# Antibody Fv design against a Bacillaceae DUF3006 protein

The binder covered a charged stretch of strands and loops on a DUF3006 domain-containing protein from Bacillaceae, along with a helical face rich in alanine and leucine. All structures and binding changes described here were computed by a predictive model, not measured.

Target sequence: MKSDKYTIDRFEGNLVVLLLREDESIEKVIPEEQLGSSYREGDILEISFDEYGGVKRADYLKDETETAREKARNLLNKLKDK

Starting Fv: VH: QVQLQESGPGLVKPSETLSLTCTVSGGSVSEKNVQWGWIRQPPGKGLEWIGSINYKGIAAYNPSLKSRVTISVDTSKNQFSLKMNSMTAADTAVYYCARFSPVPIDVSFGFYVRVILYWGQGTLVTVSS VL: QSALTQPPSVSGAPGQRVAISCTGSSANTGRGRSPHWYQQLPRTAPKLLIYGSNKRASGVPDRFSGSQSGTSASLVITGLQPEDEADYFCQSRVRGTGLRVFGTGTKVTVL

Numbering runs sequentially along each chain. Binder residues carry VH or VL, and all others belong to the target. Each round modified the template, the best design up to that point.

## Round 1

Predicted binding with VH N33→H, VL R95→E, VL G96→H and VL T97→D worsened sharply. VH H33 hydrogen-bonded to E12 but no longer to R10. In CDR-L3, VL E95 lost the bond to R21 and put negative charge beside E24, VL H96 lost the backbone bond to E24, and VL D97 left A72 and L76. Carboxylates probably suited neither the acidic loop nor the nonpolar helix face.

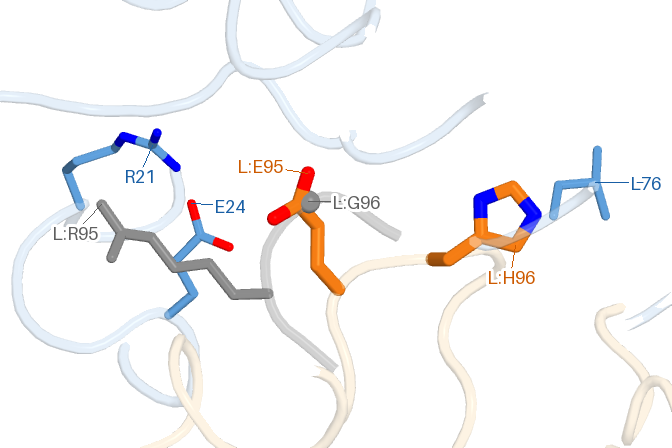
VL R95→E and VL G96→H near target R21, E24 and L76, with old side chains gray, new ones orange and target residues blue. These views use one predicted model apiece and draw its polar contacts as dashes; the text follows the consensus of the predictions, so the two can differ.

## Round 2

For the VH G110→E and VH Y112→L variant, modelled binding strength shrank greatly. VH E110 stayed peripheral, and VH L112 kept the backbone pairing with E27. Nearby VH F109 lost its backbone hydrogen bond to K28, suggesting a disturbed CDR-H3 conformation.

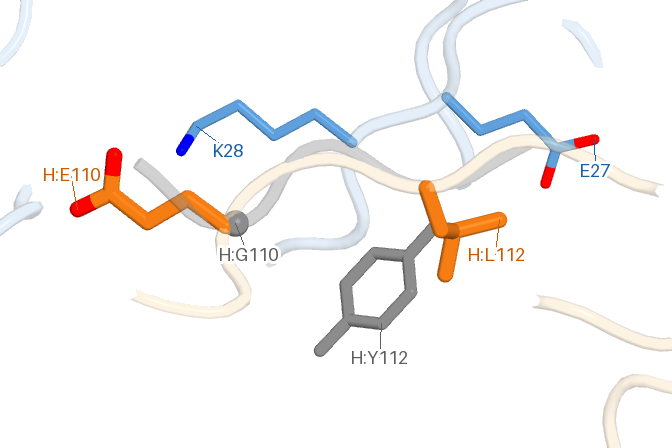
VH Y112→L and VH G110→E beside target E27 and K28.

## Round 3

With VH N33→D and VL S34→R, predicted binding came out far weaker than for the template. VH D33 exchanged hydrogen bonds to R10 and E12 for likely repulsion from E12. VL R34 salt-bridged D23 and touched I26, but gave up serine's hydrogen bonds to D23.

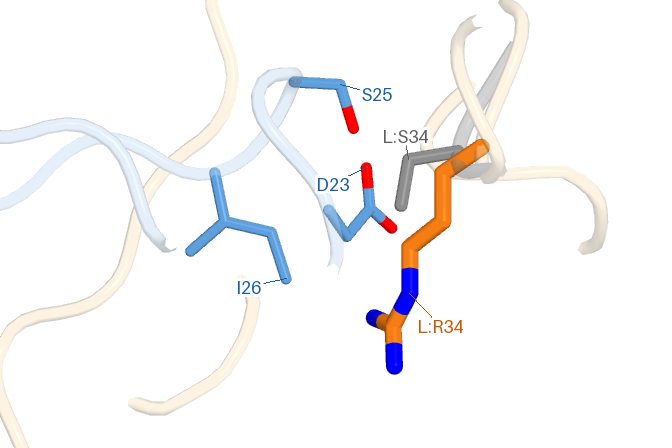
VL S34→R beside target D23, S25 and I26.

## Round 4

The calculation for VH F109→I, VH R114→Y, VL S92→D and VL L99→P gave much weaker binding. In the template, VH F109 lay against K28 and F49, VH R114 salt-bridged E27, and both VL positions were peripheral. The variant could not be placed reliably, leaving the cause open.

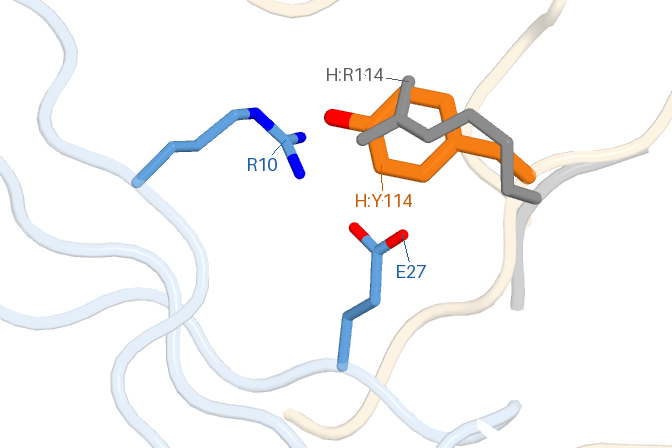
VH R114→Y, overlaid on the template's pose, near target R10 and E27.

## Round 5

VL S34→D and VL S92→G produced a far looser predicted binder than the template. No dependable arrangement emerged. VL S92 had only grazed S25, whereas VL S34 had hydrogen-bonded to D23, which an aspartate would probably repel.

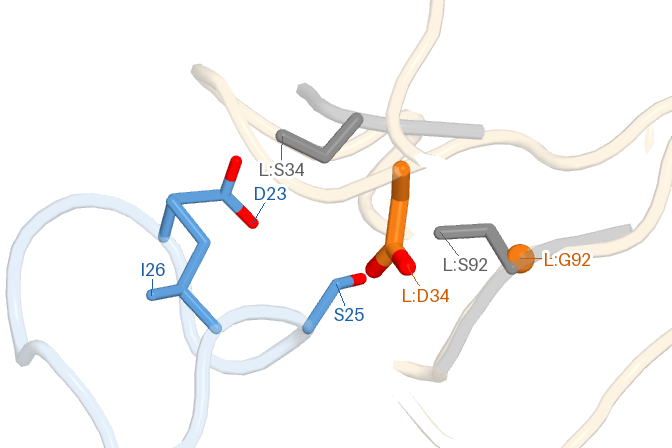
VL S34→D and VL S92→G, overlaid on the template's pose, near target D23, S25 and I26.

## Round 6

Computed binding with VH G110→R and VL R95→Y worsened greatly. VL Y95 kept contact with the R21 backbone and E24 and added bonding and packing to R21, so its contacts did not explain the drop. VH R110 stayed peripheral, but VH F109 again lost its bond to K28, hinting that the loop needed glycine's backbone freedom.

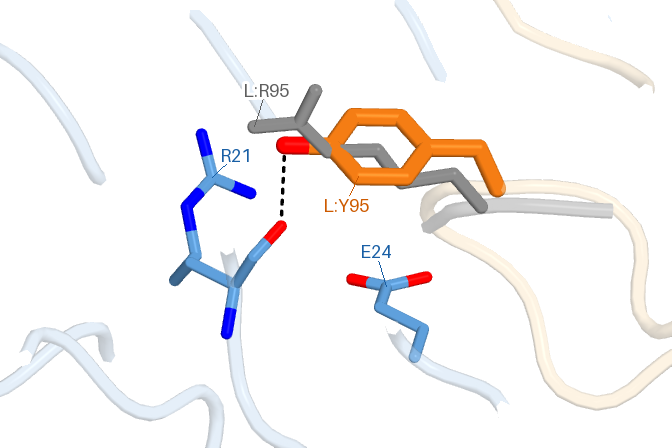
VL R95→Y beside target R21 and E24.

## Round 7

For the variant with VH Q35→R, VH Y55→T, VL S34→K and VL L99→V, predicted binding strength shrank. VH R35 brought positive charge near R10, and VL K34 traded the hydrogen bonds to D23 for a salt bridge. Either may have outweighed new packing around L79, K80 and K82. VH T55 and VL V99 made little or no contact.

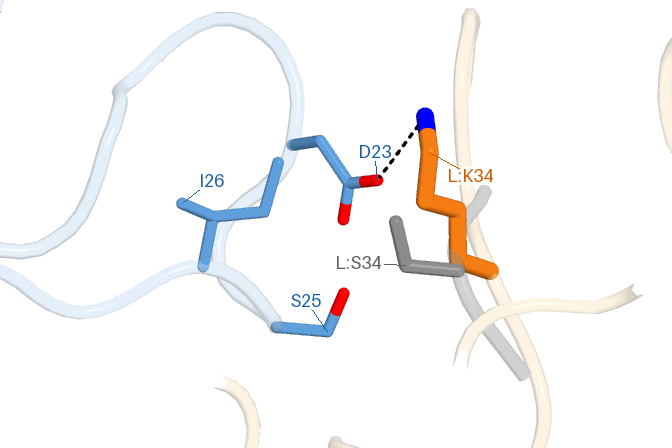
VL S34→K beside target D23, S25 and I26.

## Round 8

With VH F111→Y, VL R33→F, VL G96→R and VL L99→I, modelled binding came out about equal to that of the template, which was retained. VH Y111 still rested on L20, I26 and K28 and added a hydrogen bond to Y6. VL R96 reached A68 and A72, though near positive R69, and VL I99 met L76. Reduced contact of VL F33 with D23 and VL R95 with R21 may have offset these gains.

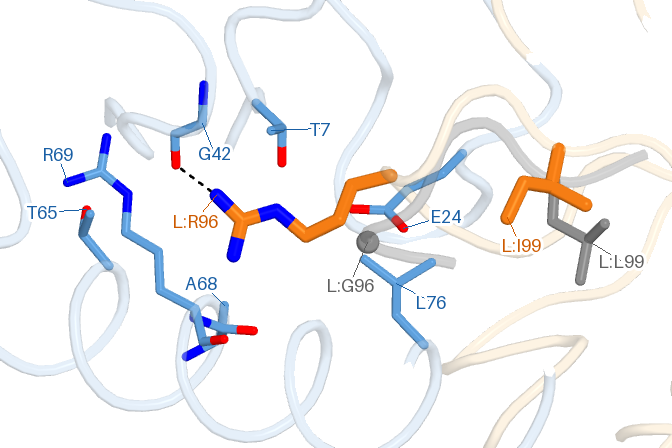
VL G96→R and VL L99→I among target residues including E24, G42, A68, R69 and L76.

## Round 9

Tighter binding was computed for VH K32→I and VL R31→G, and this variant became the template. VH I32 brushed L15 as well as E12, while VL position 31 had no steady contact before or after. The contacts did not explain the gain.

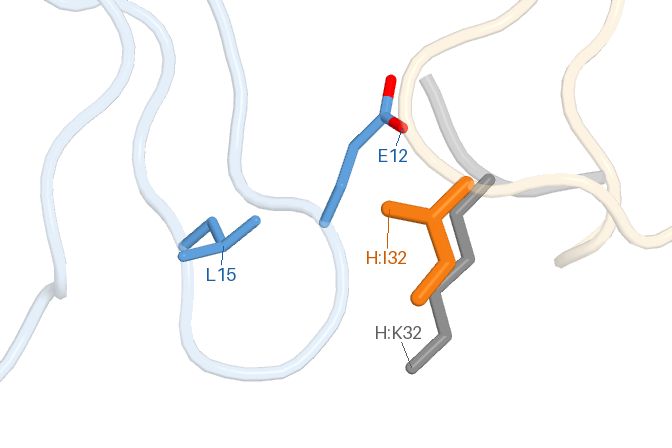
VH K32→I near target E12 and L15.

## Round 10

VH N33→D, VH V34→A, VH G110→K and VL G96→F gave a much looser predicted binder than the template. Previously, VH N33 had bonded to R10 and E12, and VL G96 to E24. The variant's placement was too uncertain to interpret, although VH D33 and loss of VH G110 had each accompanied earlier declines.

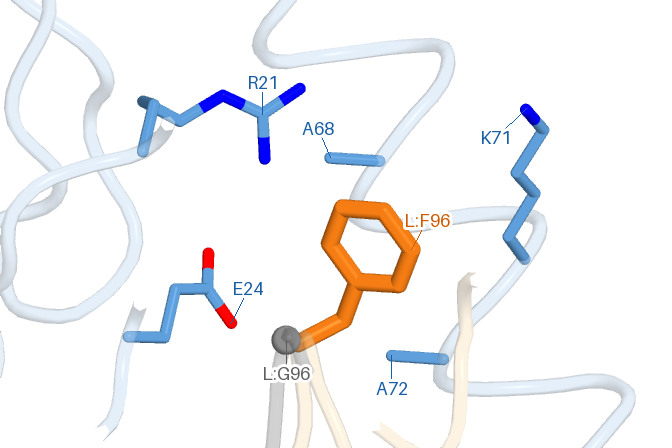
VL G96→F near target R21, E24, A68, K71 and A72.

## Round 11

Predicted binding with VL A27→L, VL R95→S, VL G96→L and VL G98→K improved, and all four entered the template. VL L27 newly reached L75, while VL L96 covered A68, K71 and A72 and kept the backbone bond to E24. VL S95 hydrogen-bonded to E24 and removed a positive charge beside R21. VL K98 formed salt bridges with D9 and E41, where glycine had made no stable contact. Nonpolar burial and better charge matching plausibly both helped, but no replacement was isolated.

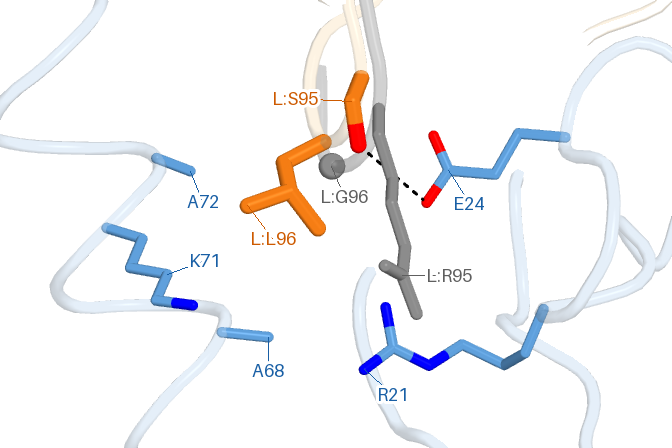
VL G96→L and VL R95→S beside target R21, E24, A68, K71 and A72.

## Round 12

For the VH N33→L and VH R114→T variant, expected binding strength persisted, and the template stayed. VH L33 swapped the R10 hydrogen bond for packing against E12 and V29. VH T114 replaced the E27 salt bridge with a hydrogen bond and removed a like charge near R10, perhaps an even trade.

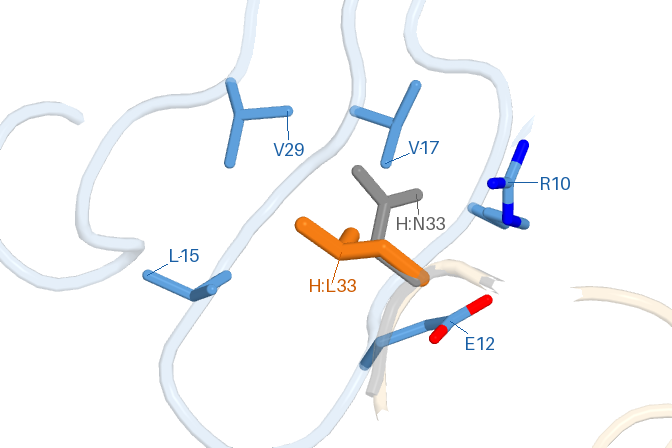
VH N33→L among target R10, E12, L15, V17 and V29.

## Round 13

With VL S34→F and VL L99→P, computed binding came out far weaker than for the template. Neither new residue held contact with the target, so the hydrogen bonds to D23 and a light touch on L79 disappeared. Proline may also have distorted CDR-L3.

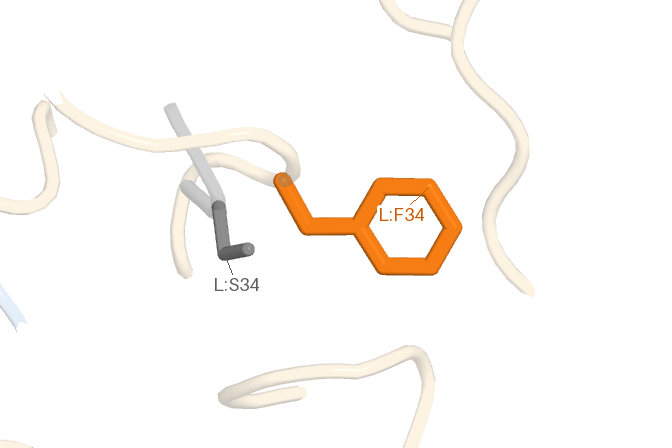
VL S34→F, with the old binder overlaid on the new pose and no target residue close enough to draw.

## Round 14

The calculation for VH I32→M, VH Y112→N, VL L27→I and VL S34→G gave much weaker binding. VH M32 packed more closely against E12 and L15, and VH N112 preserved the backbone pairing with E27. The likelier costs were VL I27 leaving L75 and VL G34 losing the bonds to D23.

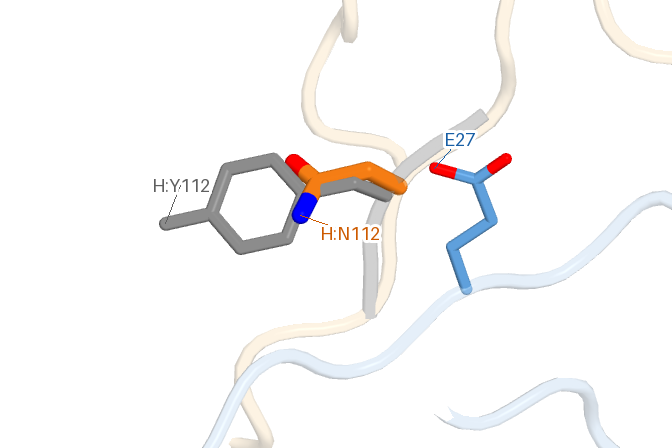
VH Y112→N beside target E27.

## Round 15

VH N33→L and VL S34→T yielded a binder predicted to be about as tight as the template, and were not carried forward. VH L33 again exchanged the R10 bond for packing, here against E12, L15 and V29. VL T34 preserved the hydrogen bonds to D23, consistent with a small hydroxyl side chain being what mattered.

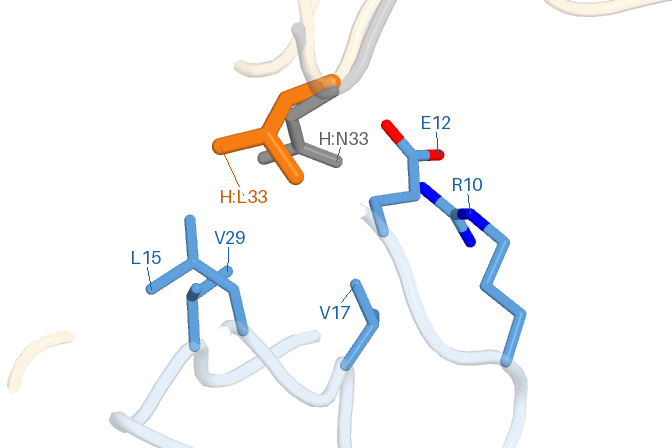
VH N33→L near target R10, E12, L15, V17 and V29.

## Round 16

Modelled binding with VL S34→T and VL T97→I held, leaving the template unchanged. VL T34 again bonded to D23. VL I97 extended packing from L76 to A72 and L75, but neighbouring VL L96 lost its E24 bond and K71 contact, possibly cancelling the benefit.

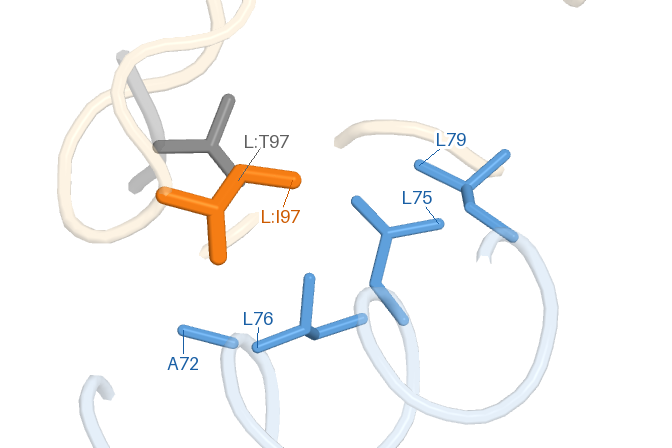
VL T97→I beside target A72, L75, L76 and L79.

## Round 17

For the VH F111→L and VL S34→G variant, predicted binding strength shrank steeply. No trustworthy pose was obtained. The replacements removed both the ring that lay on L20, I26 and K28 and the hydroxyl that bonded to D23, and either loss could have mattered.

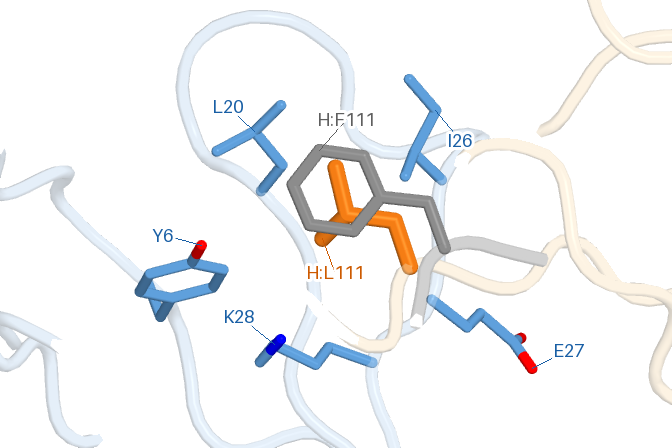
VH F111→L near target Y6, L20, I26, E27 and K28.

## Round 18

With VH N54→Y, VH G110→W, VL R33→K and VL L96→R, computed binding came out far weaker than for the template. VH Y54 gained packing against E12, and VH W110 against K28, F49 and G53. However, VL K33 lost the E24 salt bridge, and VL R96 left K71 and A72 and sat near positive R21. VL R96 had been tolerated among the round 8 replacements, so its surroundings or the loss of VH G110 may have mattered more.

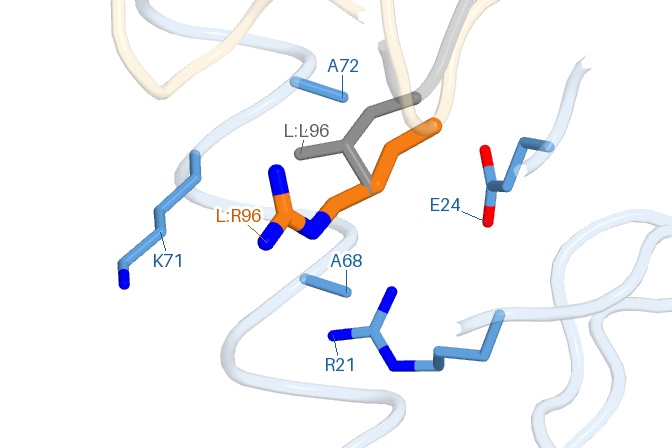
VL L96→R near target R21, E24, A68, K71 and A72.

## The best design

The round 11 variant was best overall, with far stronger predicted binding than the start and a confidently modelled interface. It carried VH K32→I, VL A27→L, VL R31→G, VL R95→S, VL G96→L and VL G98→K.

Final Fv: VH: QVQLQESGPGLVKPSETLSLTCTVSGGSVSEINVQWGWIRQPPGKGLEWIGSINYKGIAAYNPSLKSRVTISVDTSKNQFSLKMNSMTAADTAVYYCARFSPVPIDVSFGFYVRVILYWGQGTLVTVSS VL: QSALTQPPSVSGAPGQRVAISCTGSSLNTGGGRSPHWYQQLPRTAPKLLIYGSNKRASGVPDRFSGSQSGTSASLVITGLQPEDEADYFCQSRVSLTKLRVFGTGTKVTVL

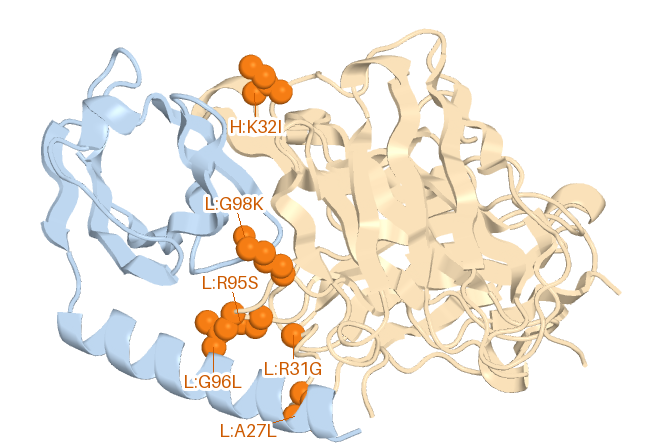
The final complex, with the target pale blue, the binder pale orange and side chains that differ from the start as orange spheres.

## What the predictions favored

At the acidic loop, the predictions favored serine or threonine at VL 34, hydrogen-bonded to D23, with VL R33 and VL S95 engaging E24. On the helix they favored leucines at VL 27 and VL 96, with threonine or isoleucine at VL 97. Basic VL R93 and VL K98 matched D9, and the lysine also reached E41. Along the strands, the favored designs had an aromatic ring at VH 111 over L20, I26 and K28, plus backbone bonds from VH F109 and VH Y112. Asparagine or leucine served at VH 33.

The predictions disfavored every variant that replaced VH G110, put a charged residue, phenylalanine or glycine at VL 34, placed an acid beside E12, D23 or E24, or introduced proline at VL 99. Because replacements always came in groups, these were inferred patterns, but they suggested that extra contacts rarely made up for disturbing the existing hydrogen bonds.